Client: Close to the end of the target's chain sits a tyrosine that two residues of our nanobody's second binding loop press against. The target is an N-acetyltransferase domain-containing protein from Roseivirga, and I want to know which changes suit that site. Here are the two chains, each numbered straight through as shown.
Target sequence: MESRLKSDDLGGEFQVWEGEAKVAYMMFSKPFADRIIIQHTQVDQSQKGKGLGKLLFDQMIDYATKNGLLVVPRCNFTQRMFEKYPEYRGLL
Starting nanobody: QVQLQESGGGLVQAGGSLRLSCAASGSTSGIFLMGWYRQAPGKEREFVATILLGGHAAYADSVKGRFTISRDNAKNTVYLQMNSLKPEDTAVYYCAVNVRLPSGTRATKRYWGQGTQVTVSS

Structure prediction before any mutation:
Amino acid sequence: MESRLKSDDLGGEFQVWEGEAKVAYMMFSKPFADRIIIQHTQVDQSQKGKGLGKLLFDQMIDYATKNGLLVVPRCNFTQRMFEKYPEYRGLL
Amino acid sequence: QVQLQESGGGLVQAGGSLRLSCAASGSTSGIFLMGWYRQAPGKEREFVATILLGGHAAYADSVKGRFTISRDNAKNTVYLQMNSLKPEDTAVYYCAVNVRLPSGTRATKRYWGQGTQVTVSS
């Protein structure tokens, strides 16, 4: 499993790869310089139960923390993860 | 307004250690992130480490395993423990904090310290 980030000035995608297959991703937009909006999280059905959603979430948290960005969770998965891990709520 | 006071810089031999401190004062209730950045002569300021209010930390690859960031929330103070120092760590180290602006807005602002010199001799 390999984590990748594809991004530009307007947004991007946190990704998990298994070999040459993208098996999970988290899409975000960046309409302002100080925040990202998490719009969608997808994990391939065949990969469910392997913690790939958490891997994407951790990658996103690290990115936001490194870059000093607030996070606006617009997808249900990300909202539930912030409820589950209150230590990251300082980013909301 | 937030004011930042760094301390702990100095001259140290390669392989040595230093601990930087940065105390935040003023309107500190909105601080959600504290961090360290550095700038070597002729280079751009670069990220070193940051830490969230809840304790999650992120590091630049060049310092991972050697530097540890921590914070004391009661004192609004962030620390950078720098071990196994190398000459390439020589820089002015800046403390920074990110603050949520007052209610009714989601805007944020970053405040910077004056910097503290760290010099690592070979």

Consultant: The tyrosine is the target's Y88, touched by the binder's L52 and H56. Nearby, the binder's T50 and A58 meet T65 and K66 on a target helix. The first loop brings F32 to L70 and L33 to T65 and G68. From the third loop, R100 hydrogen-bonds to the backbone of G90 and L92, N98 to that of G68, and T108 reaches D34. The structures and binding outcomes here are all computed, not measured, and whether any design really binds is unknown.

Client: The first step is A to S at position 107 with T to S at position 108, both in the third loop. A107 only grazes the target's D34 and R35. T108 bonds to D34 through both backbone and side chain, and rests on L70.

Consultant: Predicted affinity holds about level, so the starting design remains the running best. S108 keeps its backbone bond and its contact with L70 but loses the side-chain bond, while S107 still only grazes the target. These are small polar changes, which probably explains the small effect.

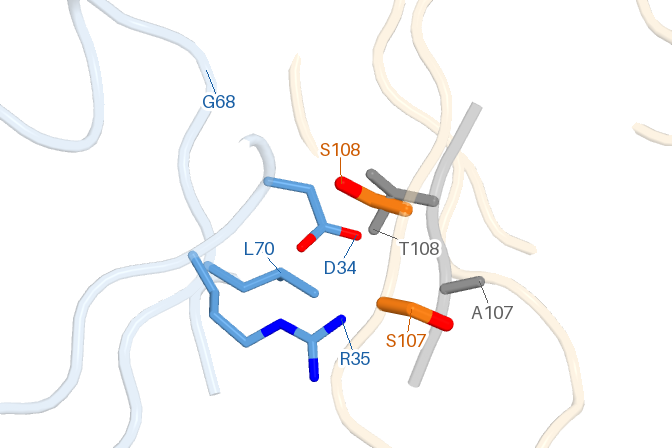
Close-up of T to S at position 108 and A to S at position 107, with old side chains gray, new ones orange and the target's D34, R35, G68 and L70 blue. Dashes in these pictures mark polar contacts in a single prediction; some don't hold up in repeat predictions, and the text doesn't count them.

Client: Next, L to I at position 33 and R to F at position 100. L33 sits against T65 and G68, and the R100 side chain bonds to the backbone of G90 and L92.

Consultant: This pair is predicted to weaken binding greatly, and neither change is kept. The model finds no dependable placement for the variant, so there are no new contacts to read. A likely factor is that F cannot make the hydrogen bonds R100 made, though the step doesn't separate the two changes.

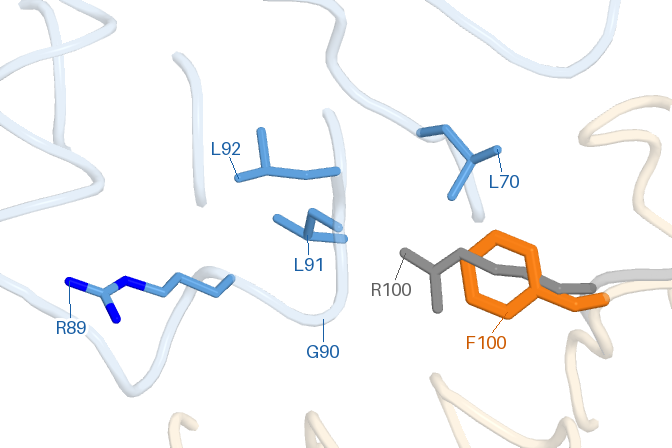
Close-up of R to F at position 100, with the target's L70, R89, G90, L91 and L92.

Client: What about two large aromatics in the second loop, H to W at position 56 and A to F at position 58? H56 touches I61, T65 and Y88; A58 touches T65 and K66.

Consultant: Computed binding goes down sharply, and the starting design still leads. F58 now occupies the ground H56 held, against I61, T65 and Y88, while W56 is displaced onto E87. L52 also loses T65. Two bulky rings are probably too much for this space.

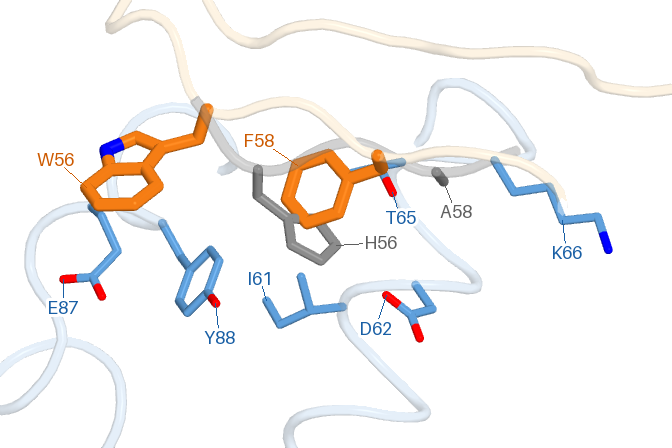
Close-up of A to F at position 58 and H to W at position 56, with the target's I61, D62, T65, K66, E87 and Y88.

Client: Then L to Y at position 33 and G to K at position 54. L33 contacts T65 and G68, while G54, in the second loop, just reaches E87.

Consultant: The variant is predicted to bind more weakly, so both changes are dropped. K54 does settle against E87, its opposite in charge, but Y33 keeps only G68. The larger Y may fit less well beside T65, though the pair leaves that unproven.

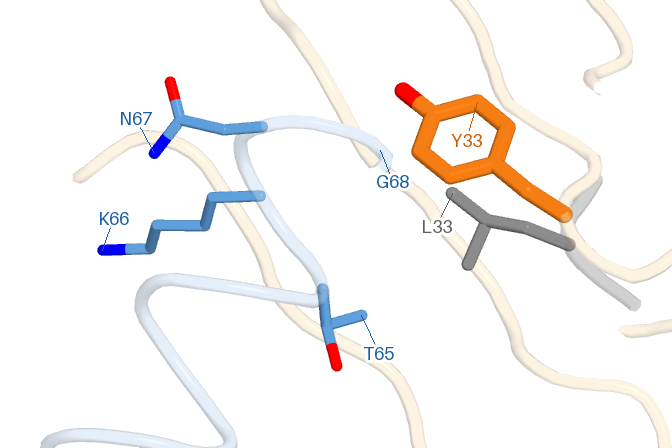
Close-up of L to Y at position 33, with the target's T65, K66, N67 and G68.

Client: Here T to S at position 108 returns, now with R to K at position 110. T108 has its two bonds to D34 and its contact with L70; R110, late in the third loop, grazes G68.

Consultant: Predicted affinity increases, and S108 and K110 enter the running best. S108 keeps the backbone bond to D34, and K110 has no steady contact. Elsewhere, R106 gains V72 and L92, while N98 loses its bond to G68. The contacts don't clearly explain the gain.

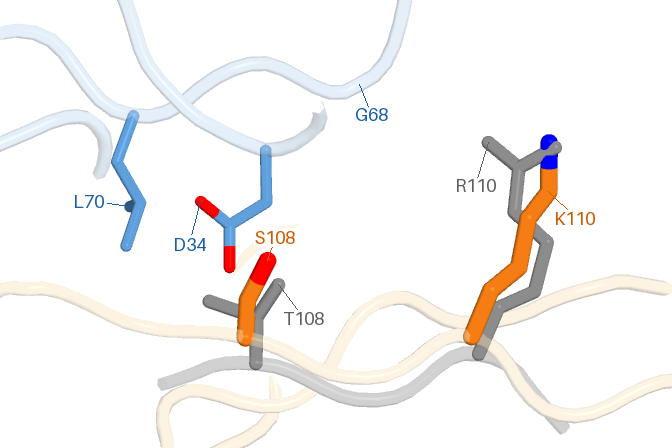
Close-up of T to S at position 108 and R to K at position 110, with the target's D34, G68 and L70.

Client: On that design, take T to N at position 50 and R to P at position 106. T50's side chain bonds to the backbone of T65 and it also rests on T65. R106, in the third loop, lies against L70, V72 and L92.

Consultant: The pair is predicted to strengthen binding, and both changes join the running best. N50 bonds to the backbone of K66 as well as T65. P106 only skims D34 and R35, but G104 and A107 gain backbone bonds to R35 and D34. Removing a positive charge near the target's R35 may help too; the shares can't be split.

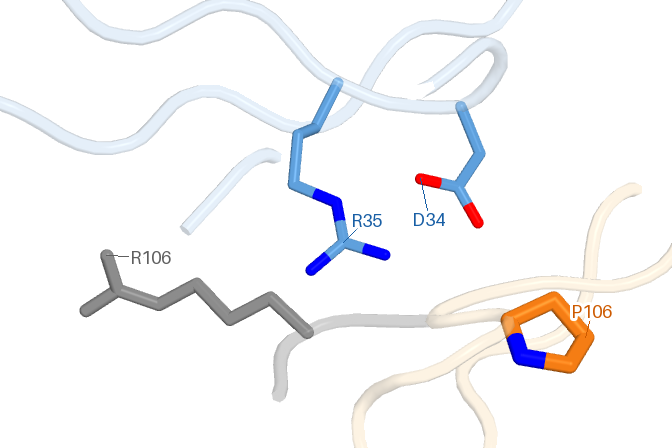
Close-up of R to P at position 106, the old binder laid onto the new pose, with the target's D34 and R35.

Client: Now F to L at position 32 and S to P at position 108. F32 covers L70 and L91, and S108 lies lightly against D34 and L70.

Consultant: Computed binding falls a long way, and F32 and S108 stay. No trustworthy arrangement emerges, so the new contacts are unknown. L is smaller than F and lacks its aromatic ring, which may leave L70 and L91 less covered, but P108 could be equally to blame.

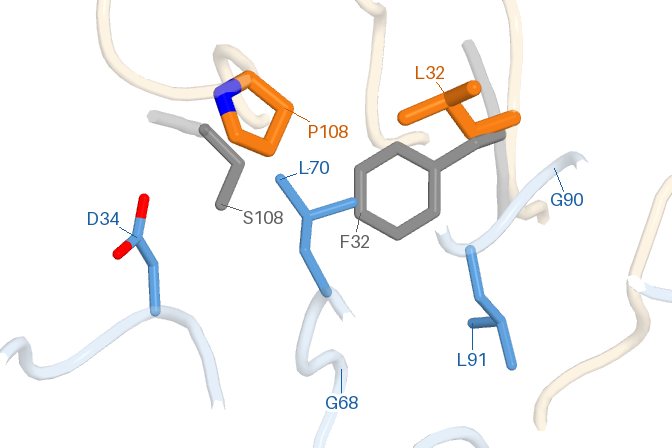
Close-up of F to L at position 32 and S to P at position 108, with the target's D34, G68, L70, G90 and L91.

Client: The following step puts positive charge in the second loop: L to R at position 52 and A to K at position 58. L52 touches T65 and L91, and A58 touches T65 and K66.

Consultant: The variant is predicted to bind far more weakly, and the running best is unchanged. Its placement is too uncertain to read contacts from. K58 would bring like charge towards K66, and R52 would put charge where L52 met greasy L91; either could contribute.

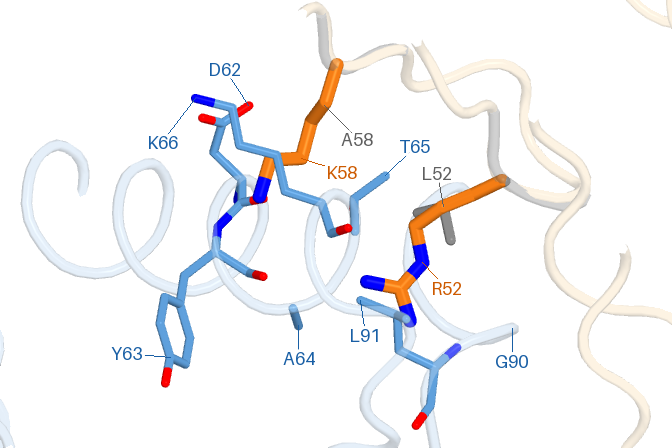
Close-up of L to R at position 52 and A to K at position 58, the variant laid onto the earlier design's pose, with the target's D62, Y63, A64, T65, K66, G90 and L91.

Client: Consider L to T at position 33 with T to Y at position 105. In the running best L33 only brushes T65 and G68, and T105, in the third loop, has no steady contact.

Consultant: Predicted affinity barely moves, so neither change is carried forward. T33 brushes the same two residues, and Y105 finds the target's own F32. That extra aromatic contact brings no predicted gain, and the contacts don't say why.

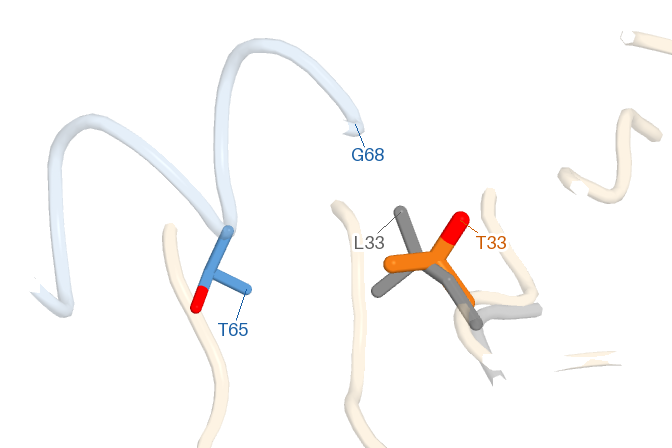
Close-up of L to T at position 33, with the target's T65 and G68.

Client: And L to V at position 52 with R to N at position 100? L52 rests on T65 and L91, and R100 holds the backbone of G90 and L92.

Consultant: This is predicted to weaken binding severely, so L52 and R100 remain. Again the model can't place the variant reliably. N is polar but shorter than R and uncharged, so it probably can't replace R100's reach; the smaller V may add to the loss.

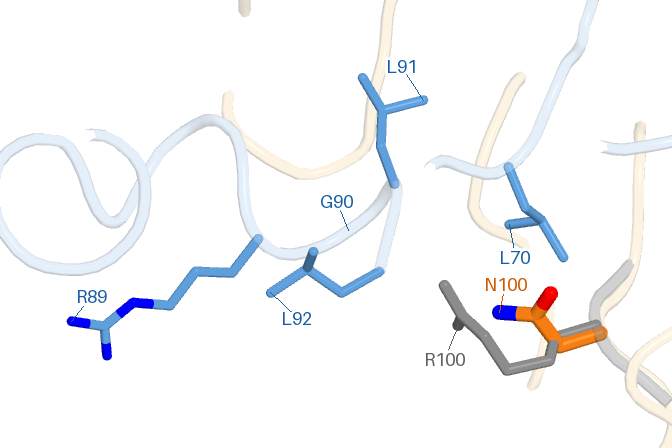
Close-up of R to N at position 100, the variant laid onto the earlier design's pose, with the target's L70, R89, G90, L91 and L92.

Client: Take L to I at position 53, in the second loop, and A to S at position 107. L53 has no steady contact, and A107 has a backbone bond to D34.

Consultant: Computed binding goes up, and I53 and S107 join the running best. I53 merely grazes G90, and S107 gives up the bond for light contact with D34, R35 and L70. Elsewhere L52 reaches Y88 and N98 regains its bond to G68, which may matter more than the changed side chains themselves.

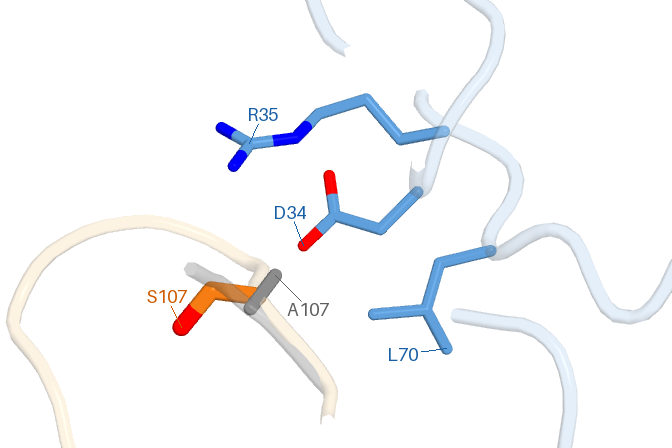
Close-up of A to S at position 107, with the target's D34, R35 and L70.

Client: Next, H to Y at position 56 and S to G at position 107. H56 touches I61, T65 and Y88; S107 lies lightly on D34, R35 and L70.

Consultant: Predicted affinity decreases greatly, and both originals stay. The whole binder shifts: Y56 ends up by Q39 and H40, G107 touches nothing steadily, and L52 and N98 lose Y88 and G68. Y is bulkier than H and may not fit the same place, but the changes came together.

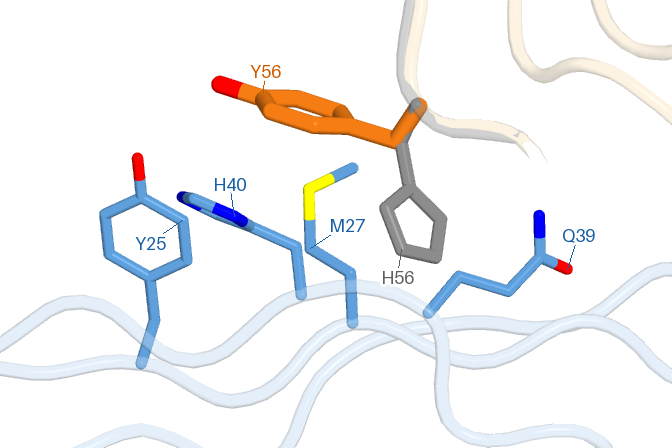
Close-up of H to Y at position 56, the old binder laid onto the new pose, with the target's Y25, M27, Q39 and H40.

Client: How about G to R at position 54 and R to Q at position 100? G54 grazes E87, and R100 bonds to the backbone of G90 and L92.

Consultant: The pair is predicted to bind much more weakly, and the running best stands. No reliable placement results. Q can still hydrogen-bond, but it is shorter than R and uncharged, so it may not hold the same backbone.

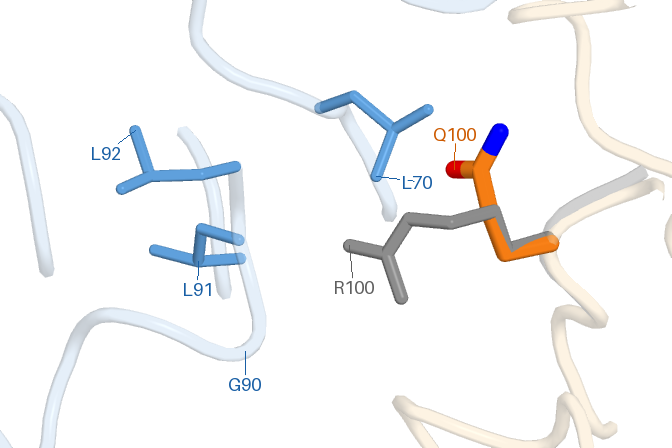
Close-up of R to Q at position 100, the variant laid onto the earlier design's pose, with the target's L70, G90, L91 and L92.

Client: Then H to R at position 56 and P to A at position 106. H56 has I61, T65 and Y88; P106 has a backbone bond to R35 and touches V72.

Consultant: Computed binding goes down, plainly but less drastically, and neither change is kept. R56 keeps I61 and bonds to Y88 but leaves T65. A106 keeps the bond to R35 and trades V72 for L70. With so much contact retained, the drop isn't well explained.

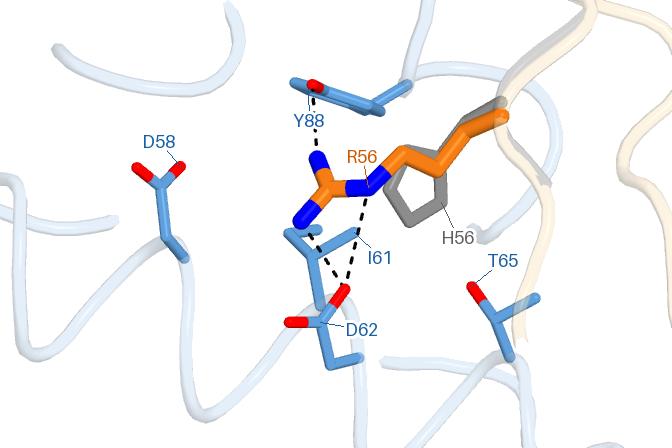
Close-up of H to R at position 56, with the target's D58, I61, D62, T65 and Y88.

Client: Two third-loop changes now: N to Y at position 98 and R to S at position 100. N98's side chain bonds to the backbone of G68, and R100's to that of G90 and L92.

Consultant: The variant is predicted to weaken binding heavily, so N98 and R100 stay. The binder shifts, neither new residue has steady contact, and L52 leaves Y88. Small S probably can't span the distance R100 did, while Y98's share is unknown.

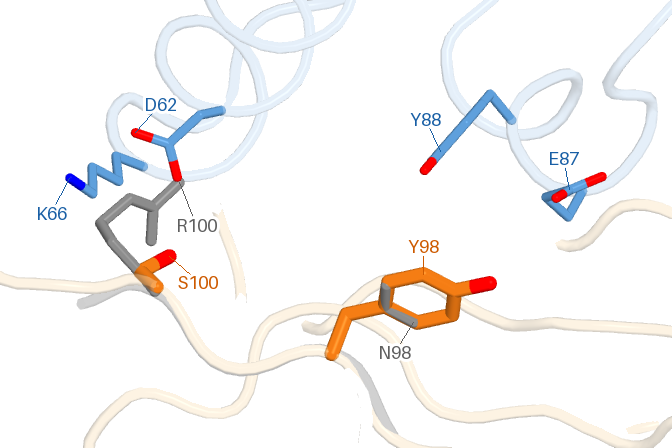
Close-up of R to S at position 100 and N to Y at position 98, the old binder laid onto the new pose, with the target's D62, K66, E87 and Y88.

Client: What of L to I at position 33 and A to L at position 58? L33 rests on G68, and A58 on T65 and K66.

Consultant: Predicted affinity is essentially unchanged, and the running best keeps L33 and A58. I33 touches T65 and G68, L58 meets D62 and K66, and H56 gains a bond to D62, but N98 loses its bond to G68. Those gains and losses may roughly cancel.

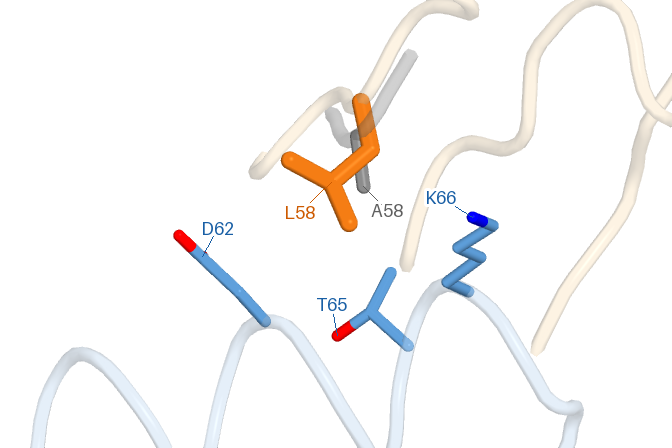
Close-up of A to L at position 58, with the target's D62, T65 and K66.

Client: And N to W at position 50 with A to W at position 58? N50 bonds to the backbone of T65 and K66 and rests on T65; A58 touches both residues.

Consultant: This is predicted to bind far more weakly, and both changes are rejected. The model can't settle the variant. W50 could not easily replace N50's paired bonds, and two large rings probably crowd the helix.

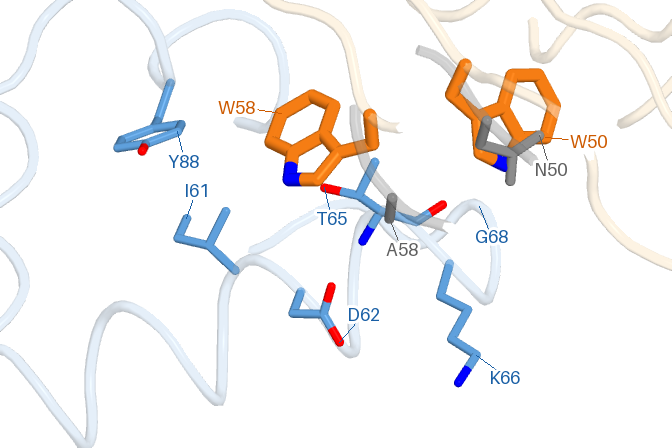
Close-up of N to W at position 50 and A to W at position 58, with the target's I61, D62, T65, K66, G68 and Y88.

Client: So where does that leave the design?

Consultant: The overall best is the running best from the step that brought in I53 and S107. It also carries N50, P106, S108 and K110, and its predicted affinity is far above the starting design's.
Final nanobody: QVQLQESGGGLVQAGGSLRLSCAASGSTSGIFLMGWYRQAPGKEREFVANILIGGHAAYADSVKGRFTISRDNAKNTVYLQMNSLKPEDTAVYYCAVNVRLPSGTPSSKKYWGQGTQVTVSS

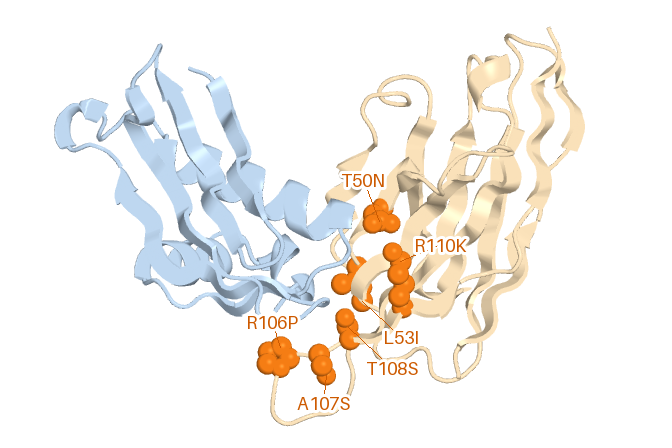
The whole final complex, with the target pale blue, the binder pale orange and the side chains that differ from the start shown as orange spheres.

Client: What, then, does this target want from a binder?

Consultant: The predictions favor keeping R at position 100, a long side chain that hydrogen-bonds to the backbone of G90 and L92. F, N, Q and S there all come with large predicted losses, though always beside a second change. Position 98 favors a small polar N for G68, on thinner evidence.

Against the helix, position 50 wants a compact polar side chain: N, bonding to the backbone of T65 and K66, is in the best design. Position 56 favors H, since W, Y and R all accompany losses. Position 58 favors something modest: A works and L is tolerated, but F, W and K appear only in much weaker variants. Avoid crowding this patch with rings or adding positive charge near K66.

The greasy contacts favor L at position 52, for Y88, G90 and L91, and F at position 32, for L70, G90 and L91. Position 33 is more forgiving, with I and T each appearing in a variant that holds level. Near D34 and R35, the best design has S at position 108, with its backbone bond to D34, and uncharged P at position 106. Since every step paired two changes, these remain predicted preferences, and testing single changes would sharpen them.